# Fitting an antibody Fv to an ACT domain-containing protein

The target was an ACT domain-containing protein from Acetoanaerobium, or possibly one domain of it: MQTNVQVNLISGIDSALRAVTMLRRKGIKFYEISIYSTSLSLIIPIETESIVRAQLSKLSDIEVLVN

The starting binder was an antibody Fv of 239 residues: VH: QVQLVQSGAEVKKPGSSVKVSCKASGGTLRNYLVGWVRQAPGQGLEWVGSVLVYFGDTNYARKFQGRVTITADKSSNIAYMELTSLRFEDTAVYYCARQAGSSLFDDDEDPDDDMEVWGQGTTVTVSS VL: QSALTQPPSASGSPGQSVTISCTGTYNNIGISLGVSWYQQHAGKVPKLMIFEVSKRASGVPDRFSGSKSGNTASLTVSGLQAEDEADYYCSSWPIISQEVVFGGGTKLTVL

Residues are numbered sequentially along each chain, without an antibody numbering scheme. All structures and binding outcomes were computational estimates, and none was measured.

The site centered on the end of a target helix, where the basic residues Arg24, Arg25 and Lys26 led into a loop from Gly27 to Phe30. The light chain lay along this helix, reaching back to Leu17. The heavy chain covered the helix end and a second helix bearing Glu47, Thr48, Ile51 and Gln55. Each mutant was made from, and compared with, the best design so far, called the template.

## The heavy-chain loops around target Lys26 and Ile51

The first mutant combined heavy-chain A100E and L104S in CDR-H3. Ala100 had made a backbone hydrogen bond to target Arg25, while Leu104 had made one to Gln55 and rested against Ile51. As for this pair, the binder ended up binding far worse in the prediction. It could not be placed reliably on the target. Losing hydrophobic cover over Ile51 may have mattered, but so may the added charge.

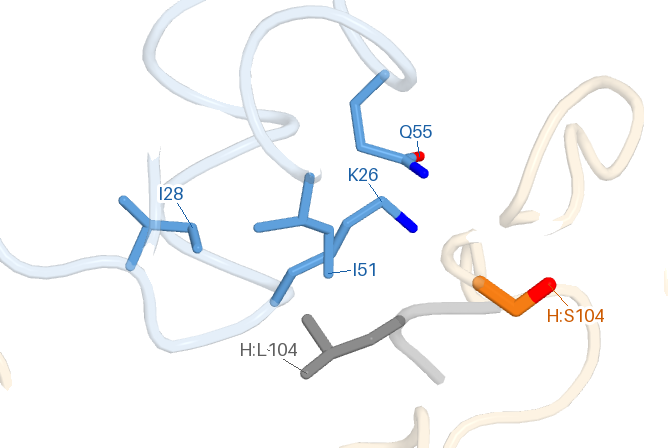
Heavy-chain L104S is shown with target Lys26, Ile28, Ile51 and Gln55, the old side chain in gray, the new in orange and the target in blue. The close-ups each come from a single predicted structure, whose polar contacts are dashed; the discussion ignores those that don't recur across predictions.

Heavy-chain R30S replaced a CDR-H1 arginine that had no lasting contact with the target. For R30S, predicted binding was about steady, and the template stayed. Serine made no lasting contact either, suggesting that this position contributed little.

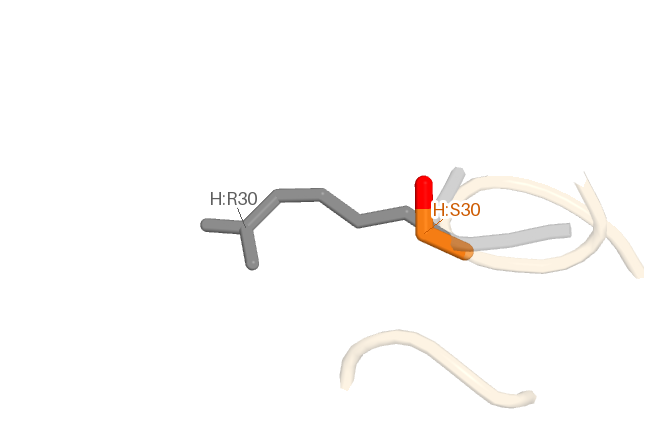
Heavy-chain R30S is shown, with no target residue near enough to draw.

Heavy-chain A100W and S102Y enlarged two CDR-H3 residues: Ala100, bonded through its backbone to target Arg25, and Ser102, which had only brushed Arg25 and Lys26. Edited this way, the binder was predicted to bind less strongly. Trp100 lay against target Arg25 and Lys26 and hydrogen-bonded to the backbone of Arg24 and Arg25, while Tyr102 reached Lys26, Ile51 and Gln55. However, the binder shifted, separating heavy-chain Phe55 from target Ile51 and heavy-chain Leu33 from Gly27. The rings seemed to gain their contacts at the expense of the existing fit.

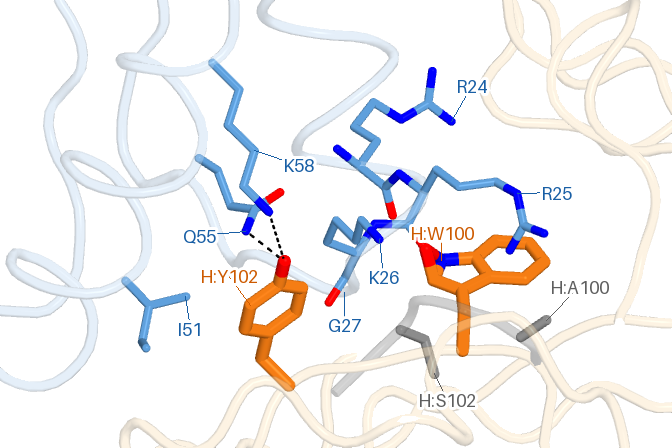
Heavy-chain A100W and S102Y are shown with target Arg24 to Gly27, Ile51 and Gln55, the old binder overlaid on the new pose.

Heavy-chain F55L and A100L changed the same alanine and the CDR-H2 ring that had covered target Glu47, Thr48 and Ile51. The pair left predicted binding essentially unchanged and was not kept. Leu55 still met Thr48 and Ile51, whereas Leu100 only grazed Arg25. A smaller hydrophobic residue could apparently do much of the ring's work.

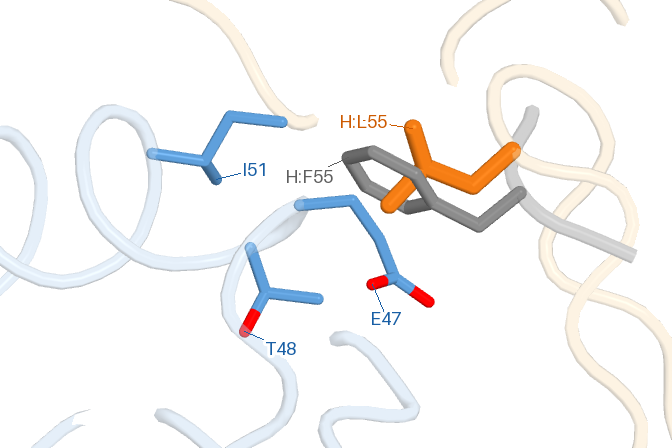
Heavy-chain F55L is shown with target Glu47, Thr48 and Ile51.

Heavy-chain L33W and L52M came next. Leu33 had rested on target Lys26 and Gly27, and Leu52 had skimmed Lys26 to Ile28. The expected effect on affinity was detrimental. Trp33 kept the Gly27 contact and hydrogen-bonded to the Arg25 backbone, and Met52 touched only lightly, but heavy-chain Phe55 lost target Glu47 and Ile51. Extra bulk against the loop may have pushed that ring out of place.

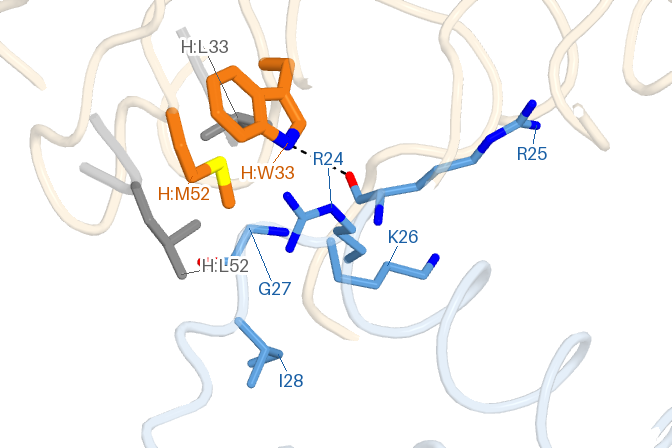
Heavy-chain L33W and L52M are shown with target Arg24 to Ile28.

## The flanks of the site

Heavy-chain F105E was paired with light-chain S97D. Phe105 had leaned on target Ile51, and Ser97 had just reached Arg24. As for these substitutions, the binder ended up with about the same predicted affinity, and neither was kept. Glu105 made glancing contact with target Gln55 and Lys58, as did Asp97 with Arg24. Either the ring was dispensable or attraction to those basic residues offset its loss.

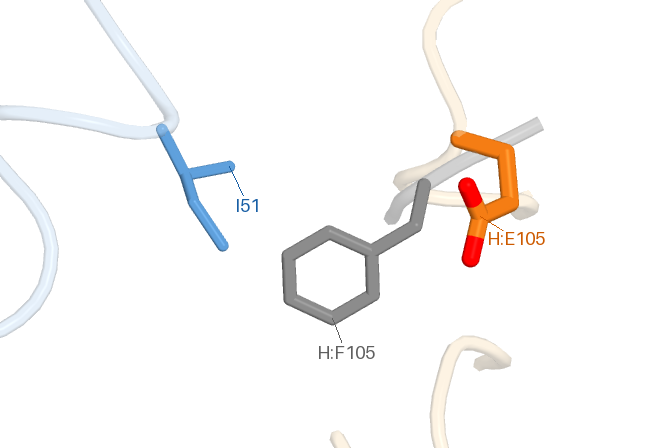
Heavy-chain F105E is shown with target Ile51.

Heavy-chain F55Y and S102D added a hydroxyl to the ring over target Glu47, Thr48 and Ile51, and a charge where serine had brushed Arg25 and Lys26. For this mutant, computed binding was much lower. No dependable arrangement emerged, so contacts could not explain the result. Either polar group might have been costly to bury.

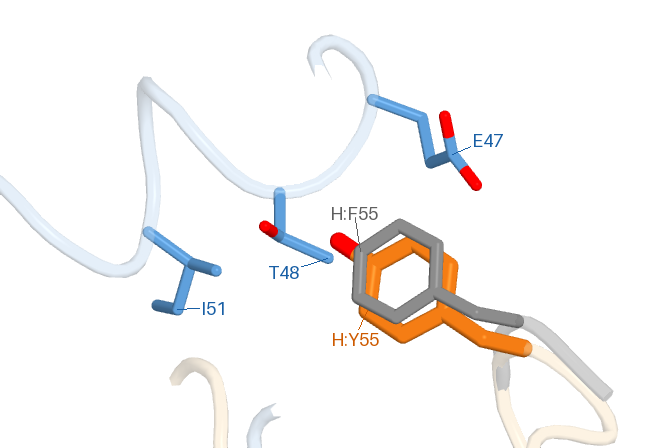
Heavy-chain F55Y is shown with target Glu47, Thr48 and Ile51.

Light-chain I31Y changed a CDR-L1 residue that had grazed target Leu17. With this substitution, the binder was expected to bind less strongly. Tyr31 settled against Leu17, but light-chain Ile95 lost its own contact there. The larger ring may have displaced a useful neighbor.

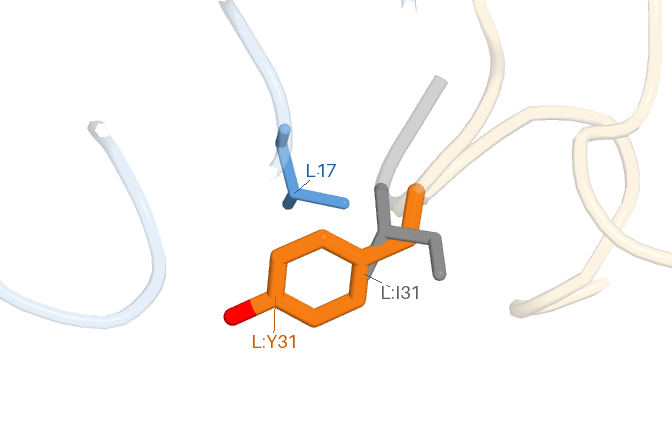
Light-chain I31Y is shown with target Leu17.

Heavy-chain E109R reversed a charge in CDR-H3, where the glutamate had no persistent target contact. E109R strengthened predicted binding, and this mutant became the template. Arg109 made no persistent contact either, so the cause was probably indirect. It lay in a very acidic stretch, where reduced repulsion might have changed the loop's preferred shape.

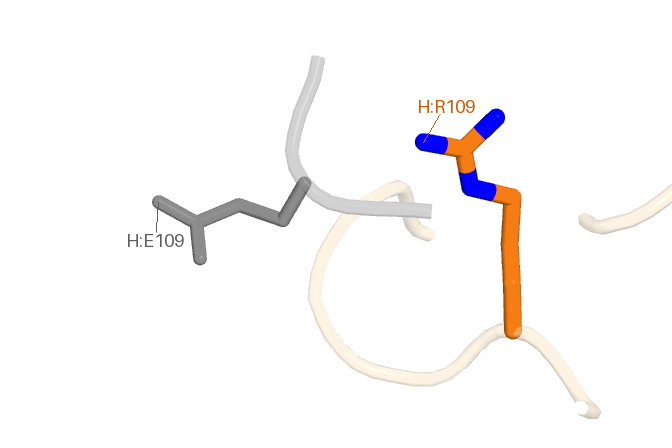
Heavy-chain E109R is shown with the old binder overlaid on the new pose and no target residue within drawing range.

## Target Arg25 and the adjoining loop

Heavy-chain L52D replaced a leucine that, in this template, sat against target Ile28. The predicted effect on affinity was severely detrimental. The complex could not be modelled with confidence. A likely reason was that aspartate removed hydrophobic packing and put a charge where it would be poorly hydrated.

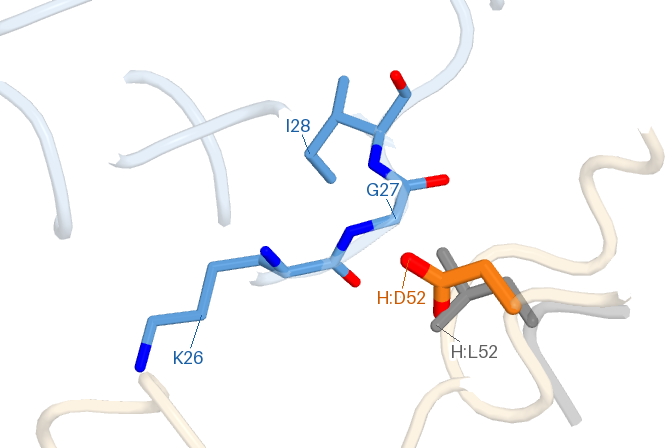
Heavy-chain L52D is overlaid on the earlier design's pose, with target Lys26, Gly27 and Ile28.

Heavy-chain Q99P and S102D altered two residues in light contact with target Arg25, the serine also brushing Lys26. As for this mutant, its modelled binding ended up far worse. Pro99 had no stable contact, and Asp102 only skimmed target Lys58. The binder moved, gaining a salt bridge from heavy-chain Asp112 to Lys58 but losing heavy-chain packing against Gly27, Ile28 and Thr48. Proline may have distorted CDR-H3, although S102D had now appeared in two large predicted losses.

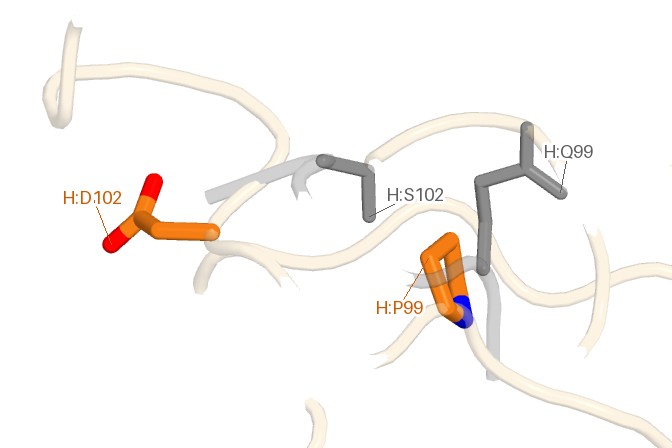
Heavy-chain Q99P and S102D are shown with the old binder overlaid on the new pose and no target residue close enough to draw.

Heavy-chain Q99D accompanied light-chain P94F. Gln99 had lightly touched target Arg25, and Pro94 had done the same to Arg24. For this pair, predicted binding was lower. Asp99 formed no salt bridge with Arg25, and Phe94 found no regular partner. Light-chain Ile95 and Ser97 lost their backbone hydrogen bonds to target Arg24, suggesting that CDR-L3 had been disturbed, though neither substitution could be blamed alone.

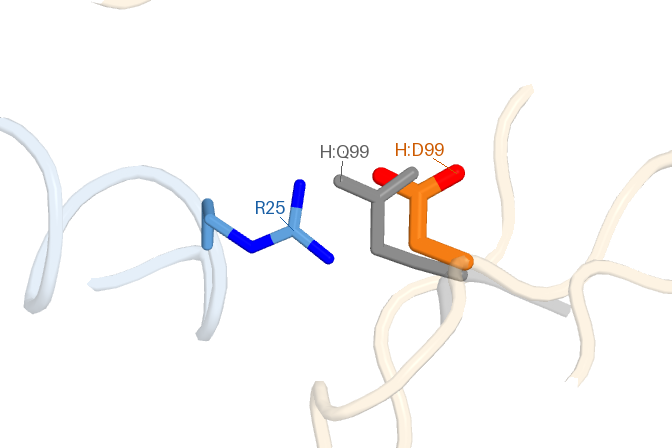
Heavy-chain Q99D is shown with target Arg25.

Heavy-chain L33N and light-chain I31L changed the leucine resting on target Gly27 and the isoleucine grazing Leu17. So edited, the binder was predicted to bind more strongly, and both substitutions entered the template. Asn33 stayed against Gly27, and Leu31 brushed Ile13 and Leu17. Heavy-chain Leu52 gained packing against target Gly27, and heavy-chain Asp57 against Lys29 and Pro45. A closer fit around the loop may have outweighed contacts lost at target Arg25 and Lys26, but the two substitutions could not be credited separately.

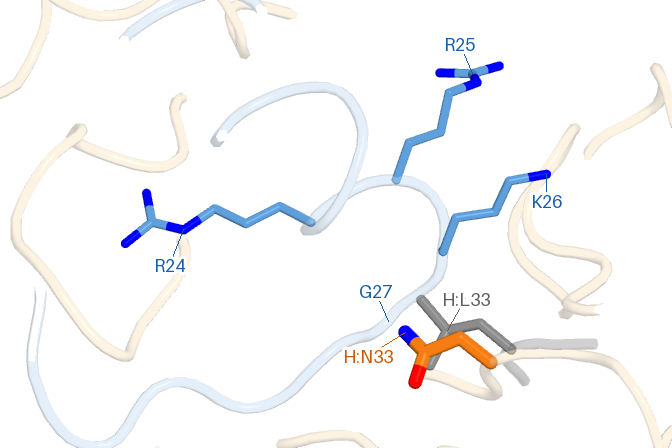
Heavy-chain L33N is shown with target Arg24 to Gly27.

Heavy-chain Q99W and G101Q followed. Gln99 now lay against target Arg25 and hydrogen-bonded to its backbone, while Gly101 skimmed Arg25 and Lys26. The pair greatly weakened predicted binding. Trp99 hardly reached Arg25, Gln101 held no contact, and the binder shifted, pulling heavy-chain Asn33 and Leu52 off target Gly27 and Ile28. This part of CDR-H3 probably lacked room for the combined bulk.

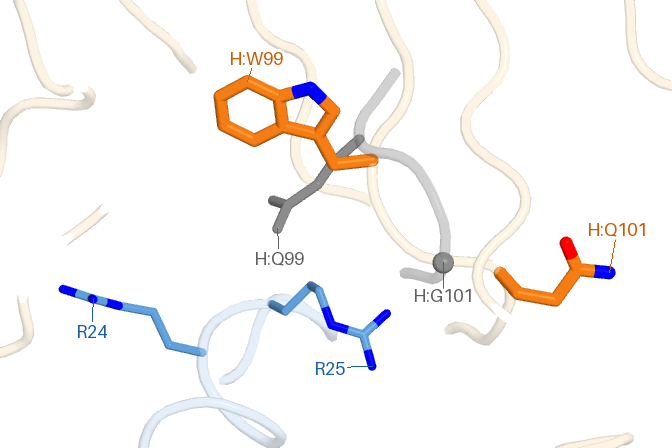
Heavy-chain Q99W and G101Q are shown with target Arg24 and Arg25.

Light-chain F51G removed a framework ring that had lain against target Arg25. The computed effect on affinity was strongly detrimental. No reliable placement remained. Aromatic faces pair well with arginine, so glycine may have removed an important contact, support for nearby binder loops, or both.

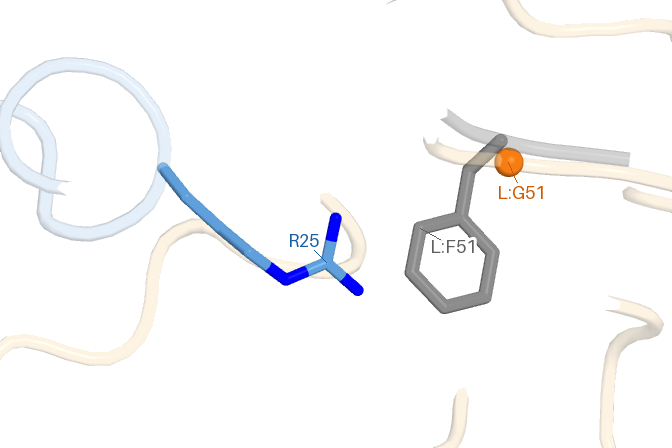
Light-chain F51G is overlaid on the earlier design's pose, with target Arg25.

Heavy-chain D57T was combined with light-chain P94D. Asp57 had touched target Lys29 and Pro45 while sitting near the similarly charged Glu47, and Pro94 had made a backbone hydrogen bond to Arg24. As for this pair, the binder ended up binding better in the prediction, and both were kept. Thr57 retained the Pro45 contact, while Asp94 had no lasting partner. Light-chain Trp93 gained packing against target Val20 and Phe30, although light-chain Ile95 lost Leu17 and Val20. Relief of repulsion near Glu47 and a resettled CDR-L3 were both plausible causes.

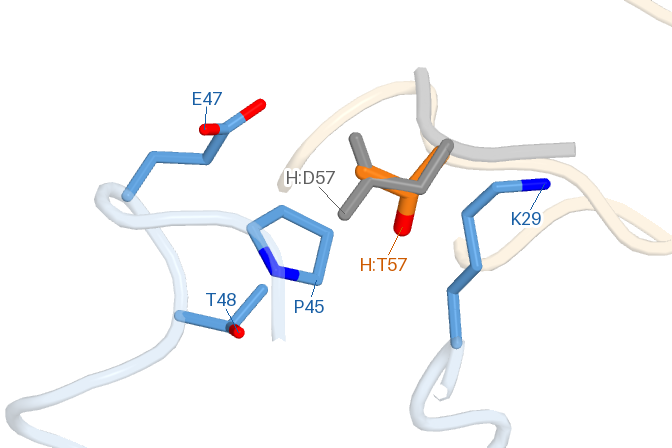
Heavy-chain D57T is shown with target Lys29, Pro45, Glu47 and Thr48.

## The whole interface

The best design carried heavy-chain L33N, D57T and E109R with light-chain I31L and P94D. Its interface was modelled with confidence, and it was predicted to bind far better than the starting binder.

Its sequence was: VH: QVQLVQSGAEVKKPGSSVKVSCKASGGTLRNYNVGWVRQAPGQGLEWVGSVLVYFGTTNYARKFQGRVTITADKSSNIAYMELTSLRFEDTAVYYCARQAGSSLFDDDRDPDDDMEVWGQGTTVTVSS VL: QSALTQPPSASGSPGQSVTISCTGTYNNIGLSLGVSWYQQHAGKVPKLMIFEVSKRASGVPDRFSGSKSGNTASLTVSGLQAEDEADYYCSSWDIISQEVVFGGGTKLTVL

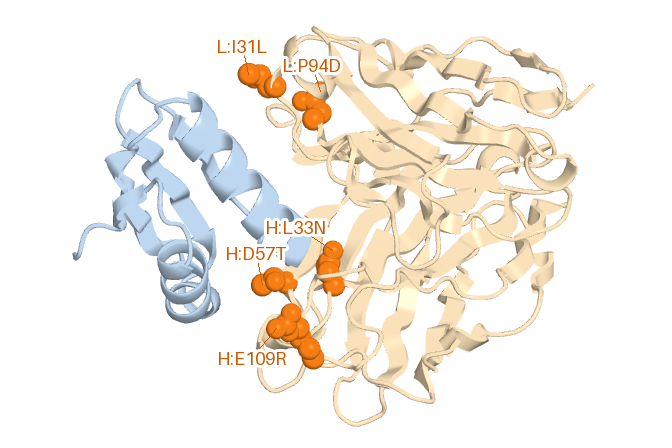
The final complex is shown with the target in pale blue, the binder in pale orange and side chains that differ from the start as orange spheres.

The predictions favored an aromatic ring at light-chain 51 against target Arg25 and a hydrophobic residue at heavy-chain 52 against Gly27 and Ile28, the two contacts best supported by single substitutions. Heavy-chain Phe55, Leu104 and Phe105 covered target Ile51, though leucine at 55 and glutamate at 105 were tolerated in paired mutants. Light-chain Leu31 and Leu33 covered target Leu17, and light-chain Trp93 met Val20, Arg24, Phe30 and Ile33. Around this packing, the heavy-chain backbone hydrogen-bonded to target Arg25, Lys26 and Lys29, and salt bridges joined light-chain Glu52 to Arg25 and heavy-chain Asp106 to Lys58.

On evidence mostly from pairs, the predictions also favored a modestly sized residue at heavy-chain 33, a neutral one at 57, glutamine at 99 and small residues at 101 and 102. Arginine was preferred to glutamate at heavy-chain 109, despite making no lasting contact. The changes to avoid were aspartate at heavy-chain 52 or 102 and new large rings at heavy-chain 33, 99, 100 or 102, or at light-chain 31 or 94. Such rings often made contacts of their own, but the mutants carrying them lost others and had weaker predicted binding.